Designing a nanobody against Late endosomal/lysosomal adaptor and MAPK and MTOR activator 5

The target is Late endosomal/lysosomal adaptor and MAPK and MTOR activator 5, from Mucorales: METELNTTLDNIAGKDGVKGVLIADTAGLCLGSRGIASPESAPFITSVASASRSLQQEPSETDPTITIDYGNSKVIIRNHTGFALAVYF

The starting nanobody, numbered sequentially along its chain, is: DVQLVESGGGLVQPGGSLRLSCAASGFTSSISFMSWFRQAPGKEREFIGAIYWKDGDTYYAVSEKGRFTISRDNSKNTLYLQMNSLRPEDTAVYYCAALLGSGTIIYSDDYDYWGQGTLVTVSS

A model of the two together, with the target as the first chain:
Amino acid sequence: METELNTTLDNIAGKDGVKGVLIADTAGLCLGSRGIASPESAPFITSVASASRSLQQEPSETDPTITIDYGNSKVIIRNHTGFALAVYF
Amino acid sequence: DVQLVESGGGLVQPGGSLRLSCAASGFTSSISFMSWFRQAPGKEREFIGAIYWKDGDTYYAVSEKGRFTISRDNSKNTLYLQMNSLRPEDTAVYYCAALLGSGTIIYSDDYDYWGQGTLVTVSS
């Protein structure tokens, strides 16, 4: 049942300034999206999230947060257990 | 409920320009995105672009070549589509649509409210 996923997507998408949300699994499959986030972006979101872990050299293992800042807009990507979350501003 | 009324369509020669309007009324405070779509005869509705209603930021279809500009007049709850350098293949019914919450801007089936459309004909 995807009701909990849809509720999560809707809650994030409803926050002030959020223009889109995408959740992608580790295989690059879109689990859900809202707003300006295209489901076709899921493989790229997964790839960026995965690559960010490979850059990490510290033994302290907080999941990295990636900010891609285009000046007038940005995408924030976070790793979670089993998926990546992208939030579009 | 949100009501959307398009206007501004008509006959225009190739190379010409046209500005479409979409007046929104009703519970417009709940709108997330306002968008333009078009539907040529025998084709499916095609996403043109959207505007985020709170701040006016615009987003265009990947295939859009920069001839169309979306804008709004927030004080009048009105969405605009400025179309320049028009070509015969731009002939279509143009639709205004509102997305309230659940959905992705490029999928027409996700939109909650639609206008009745306005016809644009580009012909010599």

All structures and mutation effects described here come from computation, not from experiment.

1. The first candidate carries Phe33→Tyr in the nanobody's CDR1, and predicted binding is sharply reduced. In the parent (the best design so far, here the starting nanobody), Phe33 rests against the target's Gly35 and Ile36. With tyrosine, the nanobody cannot be placed reliably on the target. Only a hydroxyl has been added, which suggests that this spot has little room for extra bulk or polarity.

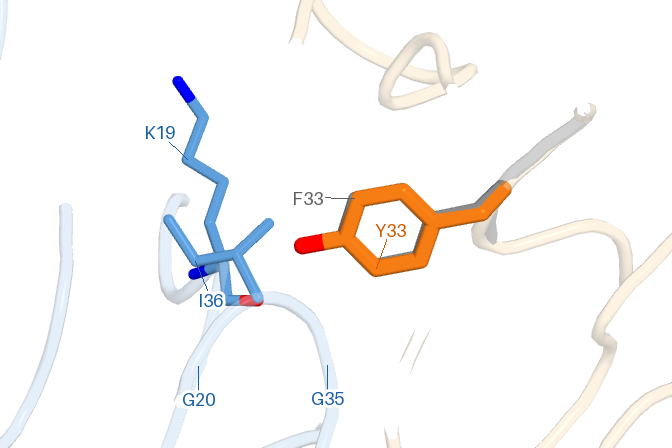
Phe33→Tyr overlaid on the parent's pose, with the old side chain in gray, the new one in orange, and target residues Lys19, Gly20, Gly35 and Ile36 in blue. Throughout, dashed lines are the polar contacts of just the one model drawn; the text counts only contacts that most of the models share.

2. Gly103→Trp, in CDR3, is expected to reduce affinity. The parent's Gly103 forms a backbone-to-backbone hydrogen bond with target Gly35, whereas the candidate has no well-defined binding mode. A large, rigid ring may be hard to accommodate where the two chains run so close.

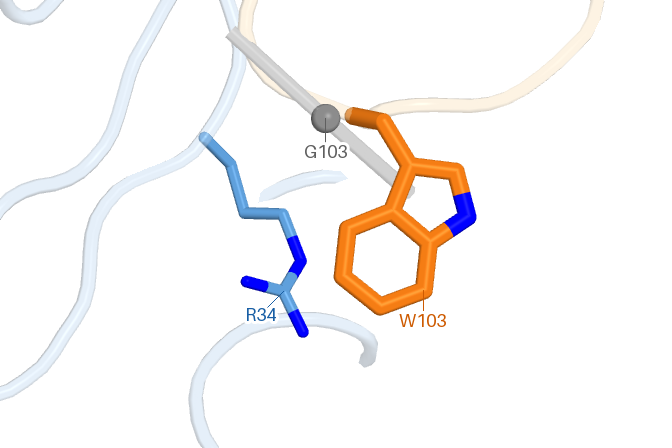
Gly103→Trp beside the target's Arg34.

3. With Phe33→Val in CDR1 and Tyr107→Phe in CDR3, the modelled interface deteriorates badly. The original residues lie against the target's Gly35 and Ile36, and its Pro39, respectively, and no dependable arrangement emerges once they are replaced. Valine may be too short to fill the space left by the ring, but the effects of the two mutations cannot be separated.

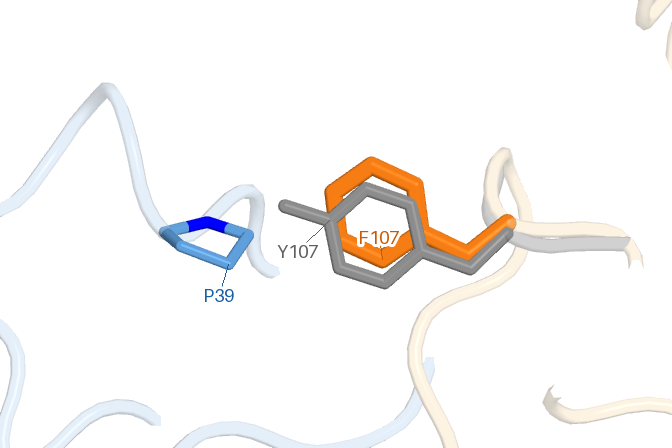
Tyr107→Phe overlaid on the parent's pose, next to target Pro39.

4. Phe33→Glu makes the modelled interaction much weaker. The candidate's position on the target is uncertain, so its new contacts are unknown. A likely problem is that a carboxylate against target Gly35 and Ile36 would have to shed water for a largely nonpolar surface, which suits phenylalanine far better.

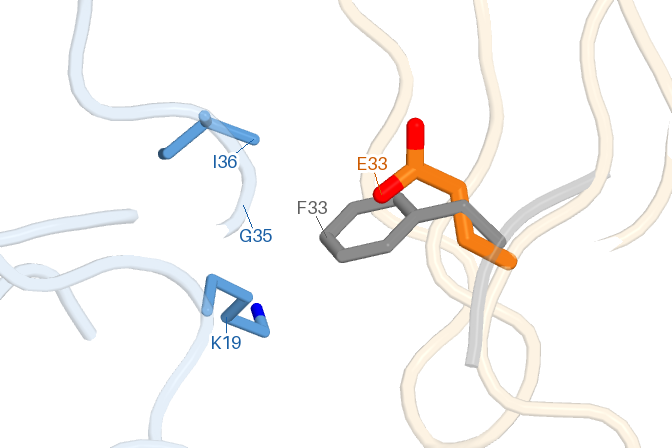
Phe33→Glu overlaid on the parent's pose, among target residues Lys19, Gly35 and Ile36.

5. After Lys54→Arg in CDR2, predicted binding is essentially unchanged. Lys54 has no consistent partner in the parent, while arginine leans on target Asp16 and forms a salt bridge with it. Such charge pairs often yield little at a protein surface because they compete with water, which may be the case here. The parent is kept.

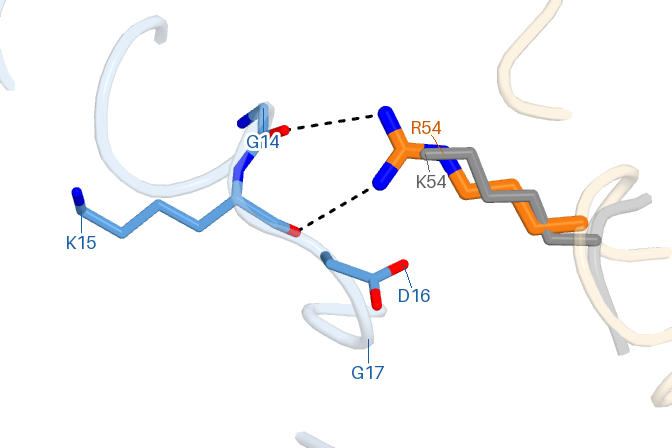
Lys54→Arg with the target's Gly14, Lys15, Asp16 and Gly17.

6. Combining Phe33→Pro with Tyr59→Arg in CDR2 is expected to reduce affinity greatly. In the parent, both residues touch target Ile36, and Tyr59 also hydrogen-bonds to target Lys19. The candidate yields no trustworthy complex. Proline could distort the backbone and arginine could repel Lys19, so either or both may be responsible.

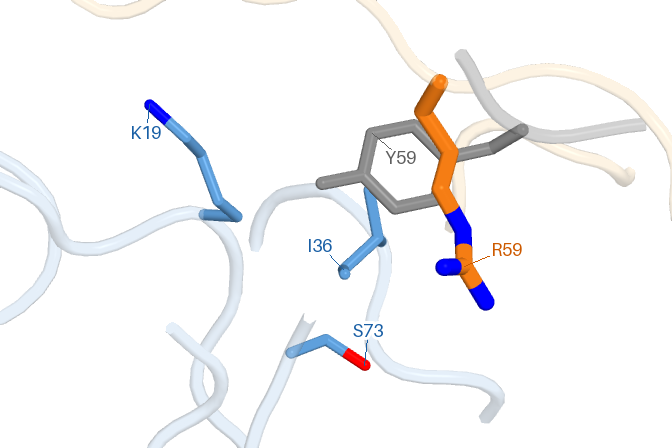
Tyr59→Arg near target residues Lys19, Ile36 and Ser73.

7. The modelled interaction gets weaker with Tyr52→Met in CDR2. The parent's tyrosine lies against target Lys19, and the methionine version has no clear placement. A flat ring probably supports the long lysine side chain better than a flexible methionine can.

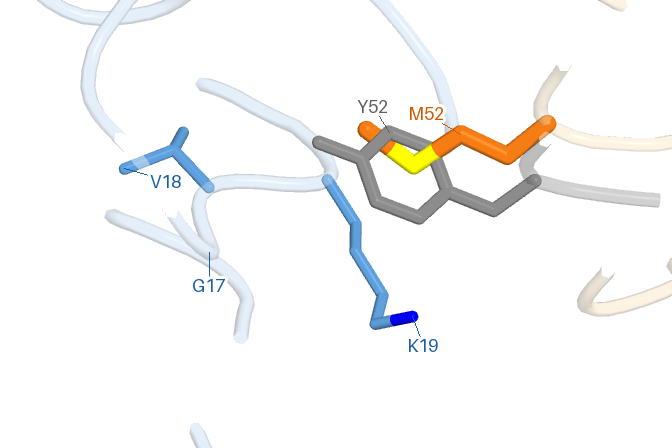
Tyr52→Met alongside the target's Gly17, Val18 and Lys19.

8. This candidate pairs Ser102→Ile with Thr104→Gly in CDR3, and predicted binding is reduced. Ser102 hydrogen-bonds to target Asp10 in the parent, and Thr104 to target Ser33. Both hydroxyls are now gone, and the binding geometry becomes uncertain. Glycine may also loosen the loop, though the loss cannot be assigned to either mutation alone.

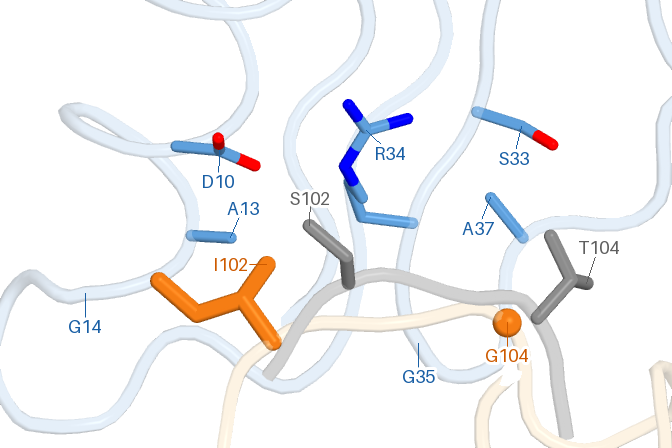
Ser102→Ile and Thr104→Gly with target residues including Asp10, Ser33, Arg34 and Gly35.

9. Gly103→Gln leaves predicted binding about where it was. Glutamine preserves the backbone hydrogen bond to target Gly35, and the nanobody's Ser102 gains its own backbone bond to that residue, while Phe33 loses contact with it. Position 103 can evidently hold a flexible side chain, but the mutation is not carried forward.

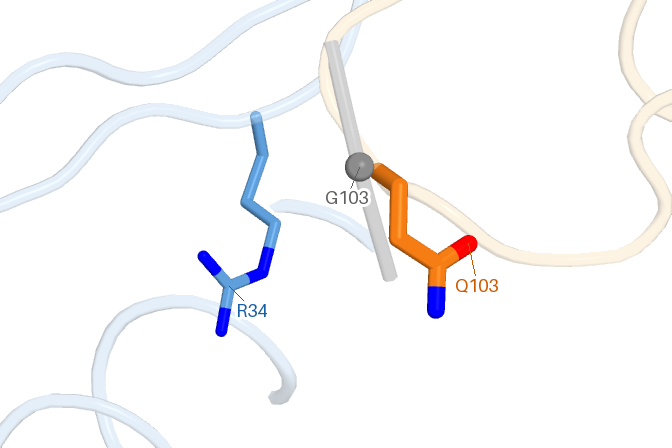
Gly103→Gln next to target Arg34.

10. With Gly103→Tyr, the modelled interface deteriorates. The parent's backbone pairing with target Gly35 gives way to a poorly determined complex. Since tryptophan behaves similarly and glutamine is tolerated, the difficulty seems to lie with bulky aromatic rings.

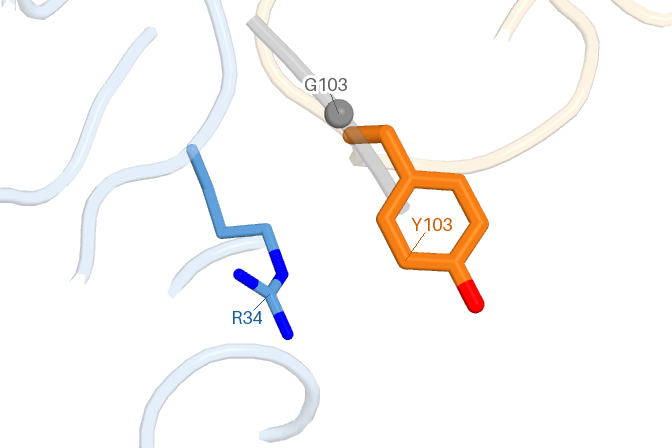
Gly103→Tyr and the target's Arg34.

11. Asp55→Glu, in CDR2, is expected to reduce affinity. Asp55 forms a salt bridge with target Lys19, and although glutamate keeps the charge, the candidate finds no convincing fit. The extra methylene may put the carboxylate in an awkward place among the other nanobody residues gathered around that lysine.

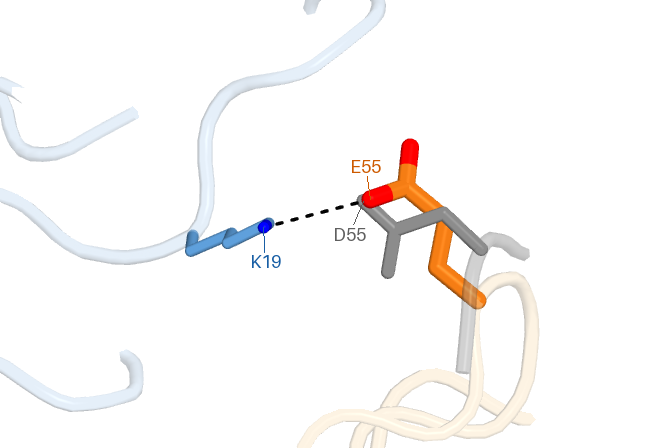
Asp55→Glu beside target Lys19.

12. Predicted binding is reduced by Lys54→Tyr. The parent's lysine makes no lasting contact with the target, and the tyrosine candidate cannot be positioned with confidence, so the contacts do not explain this result.

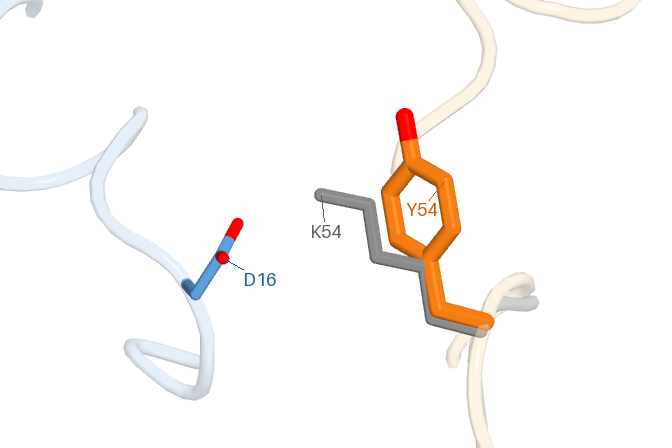
Lys54→Tyr near the target's Asp16.

13. Two CDR3 mutations, Ile105→Leu and Tyr107→Phe, together make the modelled interaction weaker. Ile105 shares a backbone hydrogen bond with target Gly35 and nestles against Gly35 and Ile36, while Tyr107 covers target Pro39. No reliable contacts can be read for their replacements. The branching of isoleucine or the hydroxyl of tyrosine may matter, but neither is tested alone.

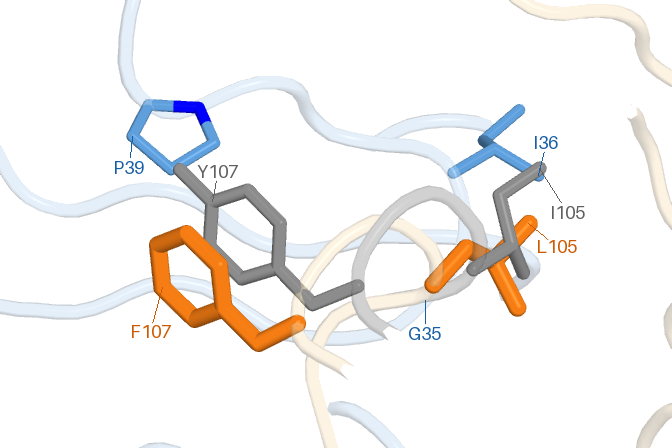
Ile105→Leu and Tyr107→Phe with target residues Gly35, Ile36 and Pro39.

14. Thr104→Ile has little effect on predicted binding. The hydrogen bond to target Ser33 is exchanged for packing against Ser33 and Pro39. Elsewhere, the nanobody's Ser102 gains a hydrogen bond to target Arg34, and its Phe33 loses contact with target Gly35. The threonine hydroxyl appears dispensable, but the starting nanobody remains the parent.

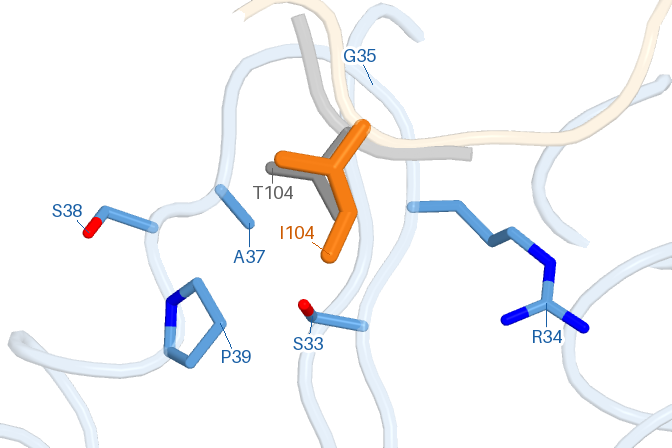
Thr104→Ile among the target's Ser33, Arg34, Gly35, Ala37, Ser38 and Pro39.

15. When Asp55→Asn in CDR2 is combined with Gly101→Pro in CDR3, predicted binding is roughly unchanged. The salt bridge from position 55 to target Lys19 dwindles to a glancing contact. Pro101 settles against target Ala13 and Gly14, whereas glycine only brushed target Arg34. The nanobody also gains a salt bridge from Lys54 to target Asp16 and a backbone hydrogen bond from Ser102 to Arg34. Gains and losses may cancel, and the candidate is set aside.

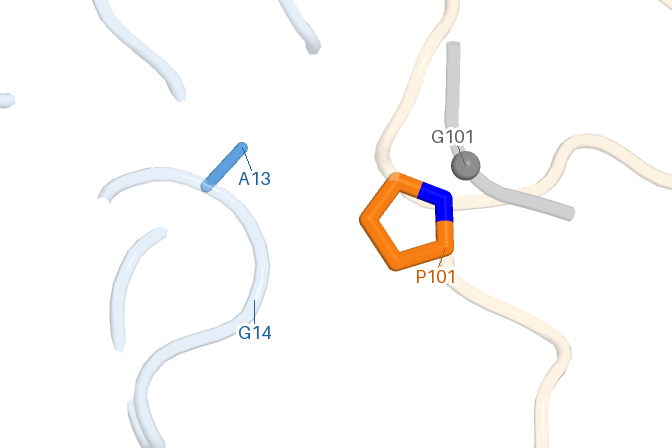
Gly101→Pro beside target Ala13 and Gly14.

16. Ser32→Lys, in CDR1, is expected to enhance affinity. Serine has no regular contact with the target, but lysine reaches the backbone of target Ala13 and hydrogen-bonds to it. The nanobody's Lys54 also picks up a salt bridge with target Asp16. Ala13 lies near the end of a helix, where exposed carbonyl oxygens plausibly welcome a positively charged donor. This candidate becomes the parent.

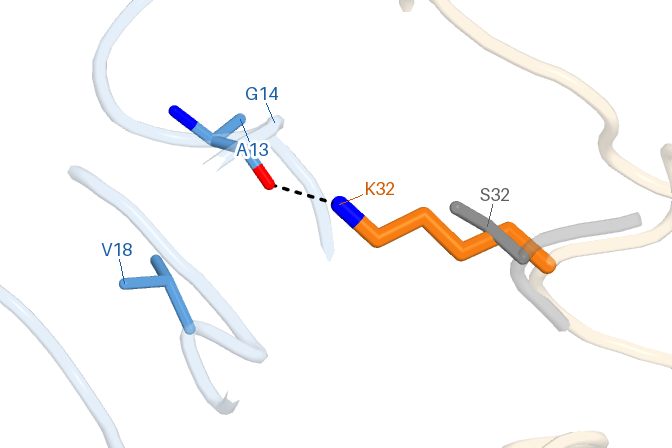
Ser32→Lys with the target's Ala13, Gly14 and Val18.

17. Adding Gly101→Pro and Ser102→Tyr to the Lys32 parent improves the modelled interface. Gly101 has no stable contact in this parent, while proline sits against target Ala13 and Gly14. Tyr102 packs against target Asp10, replacing serine's hydrogen bond to that residue and its contact with target Arg34. Farther away, the nanobody's Lys32 and Tyr52 gain hydrogen bonds to the target backbone at Lys15 and Gly17, respectively, and Phe33 now touches target Lys19. A stiffer loop that covers more of the helix could explain the gain, though the credit belongs to the pair. Both mutations are carried forward.

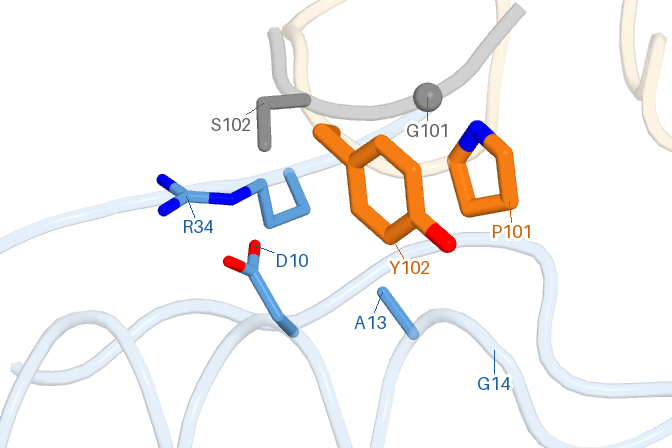
Gly101→Pro and Ser102→Tyr with target residues Asp10, Ala13, Gly14 and Arg34.

18. The modelled interaction gets stronger with Thr104→Val, and the mutation is kept. Threonine hydrogen-bonds to target Ser33, including its backbone, whereas the similarly shaped valine packs against Ser33 and Arg34. Those hydrogen bonds may barely repay the cost of taking a hydroxyl out of water. Isoleucine made little difference here, which could reflect either its larger size or the earlier parent in which it was tried.

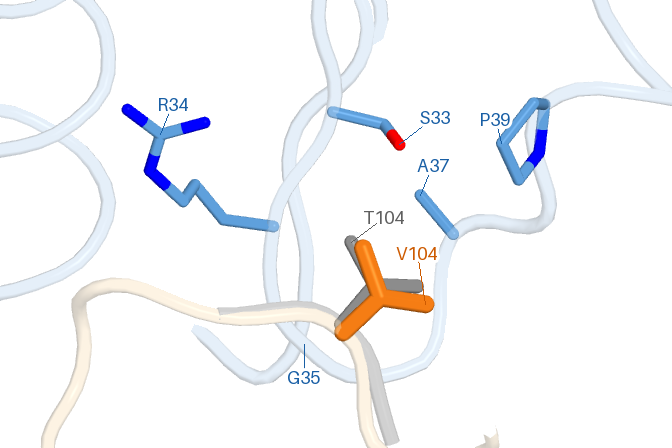
Thr104→Val among the target's Ser33, Arg34, Gly35, Ala37 and Pro39.

The best design overall carries Ser32→Lys, Gly101→Pro, Ser102→Tyr and Thr104→Val. Its predicted binding is greatly improved over the starting nanobody, although the interface is modelled with only moderate confidence.

Its sequence is: DVQLVESGGGLVQPGGSLRLSCAASGFTSSIKFMSWFRQAPGKEREFIGAIYWKDGDTYYAVSEKGRFTISRDNSKNTLYLQMNSLRPEDTAVYYCAALLPYGVIIYSDDYDYWGQGTLVTVSS

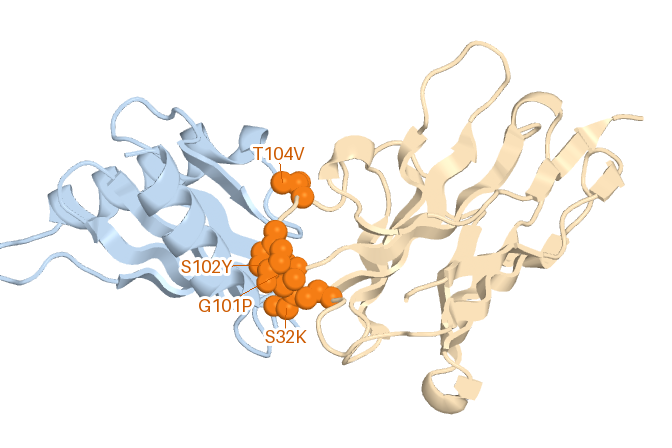
The whole final complex, with the target in pale blue, the nanobody in pale orange, and the side chains that differ from the start as orange spheres.

What does this target want from a binder? Around the target's Gly35 and Ile36, the predictions favor backbone pairing and closely fitted nonpolar side chains. Nanobody positions 103 and 105 supply the backbone hydrogen bonds, Phe33 and Ile105 supply packing, and Tyr107 extends the contact to target Pro39. Position 103 accepts glycine or glutamine, while a compact valine is preferred over threonine at 104.

Around target Lys19, the favored arrangement combines the short acidic side chains of Asp55 and Asp57 with the rings of Phe33, Tyr52 and Tyr59. Along the target's stretch from Asp10 to Val18, the predictions favor a lysine at nanobody position 32 to reach the backbone, and Pro101 together with Tyr102 to cover the helix. A basic residue at 54 can pair with target Asp16.

The predictions argue most strongly against replacing Phe33, even with tyrosine. They also disfavor aromatic rings at 103, tyrosine at 54, methionine at 52 and glutamate at 55, as well as the pairings of Ile102 with Gly104 and Leu105 with Phe107. Several of these are conservative mutations, which suggests that side-chain length and shape matter here as much as chemical class.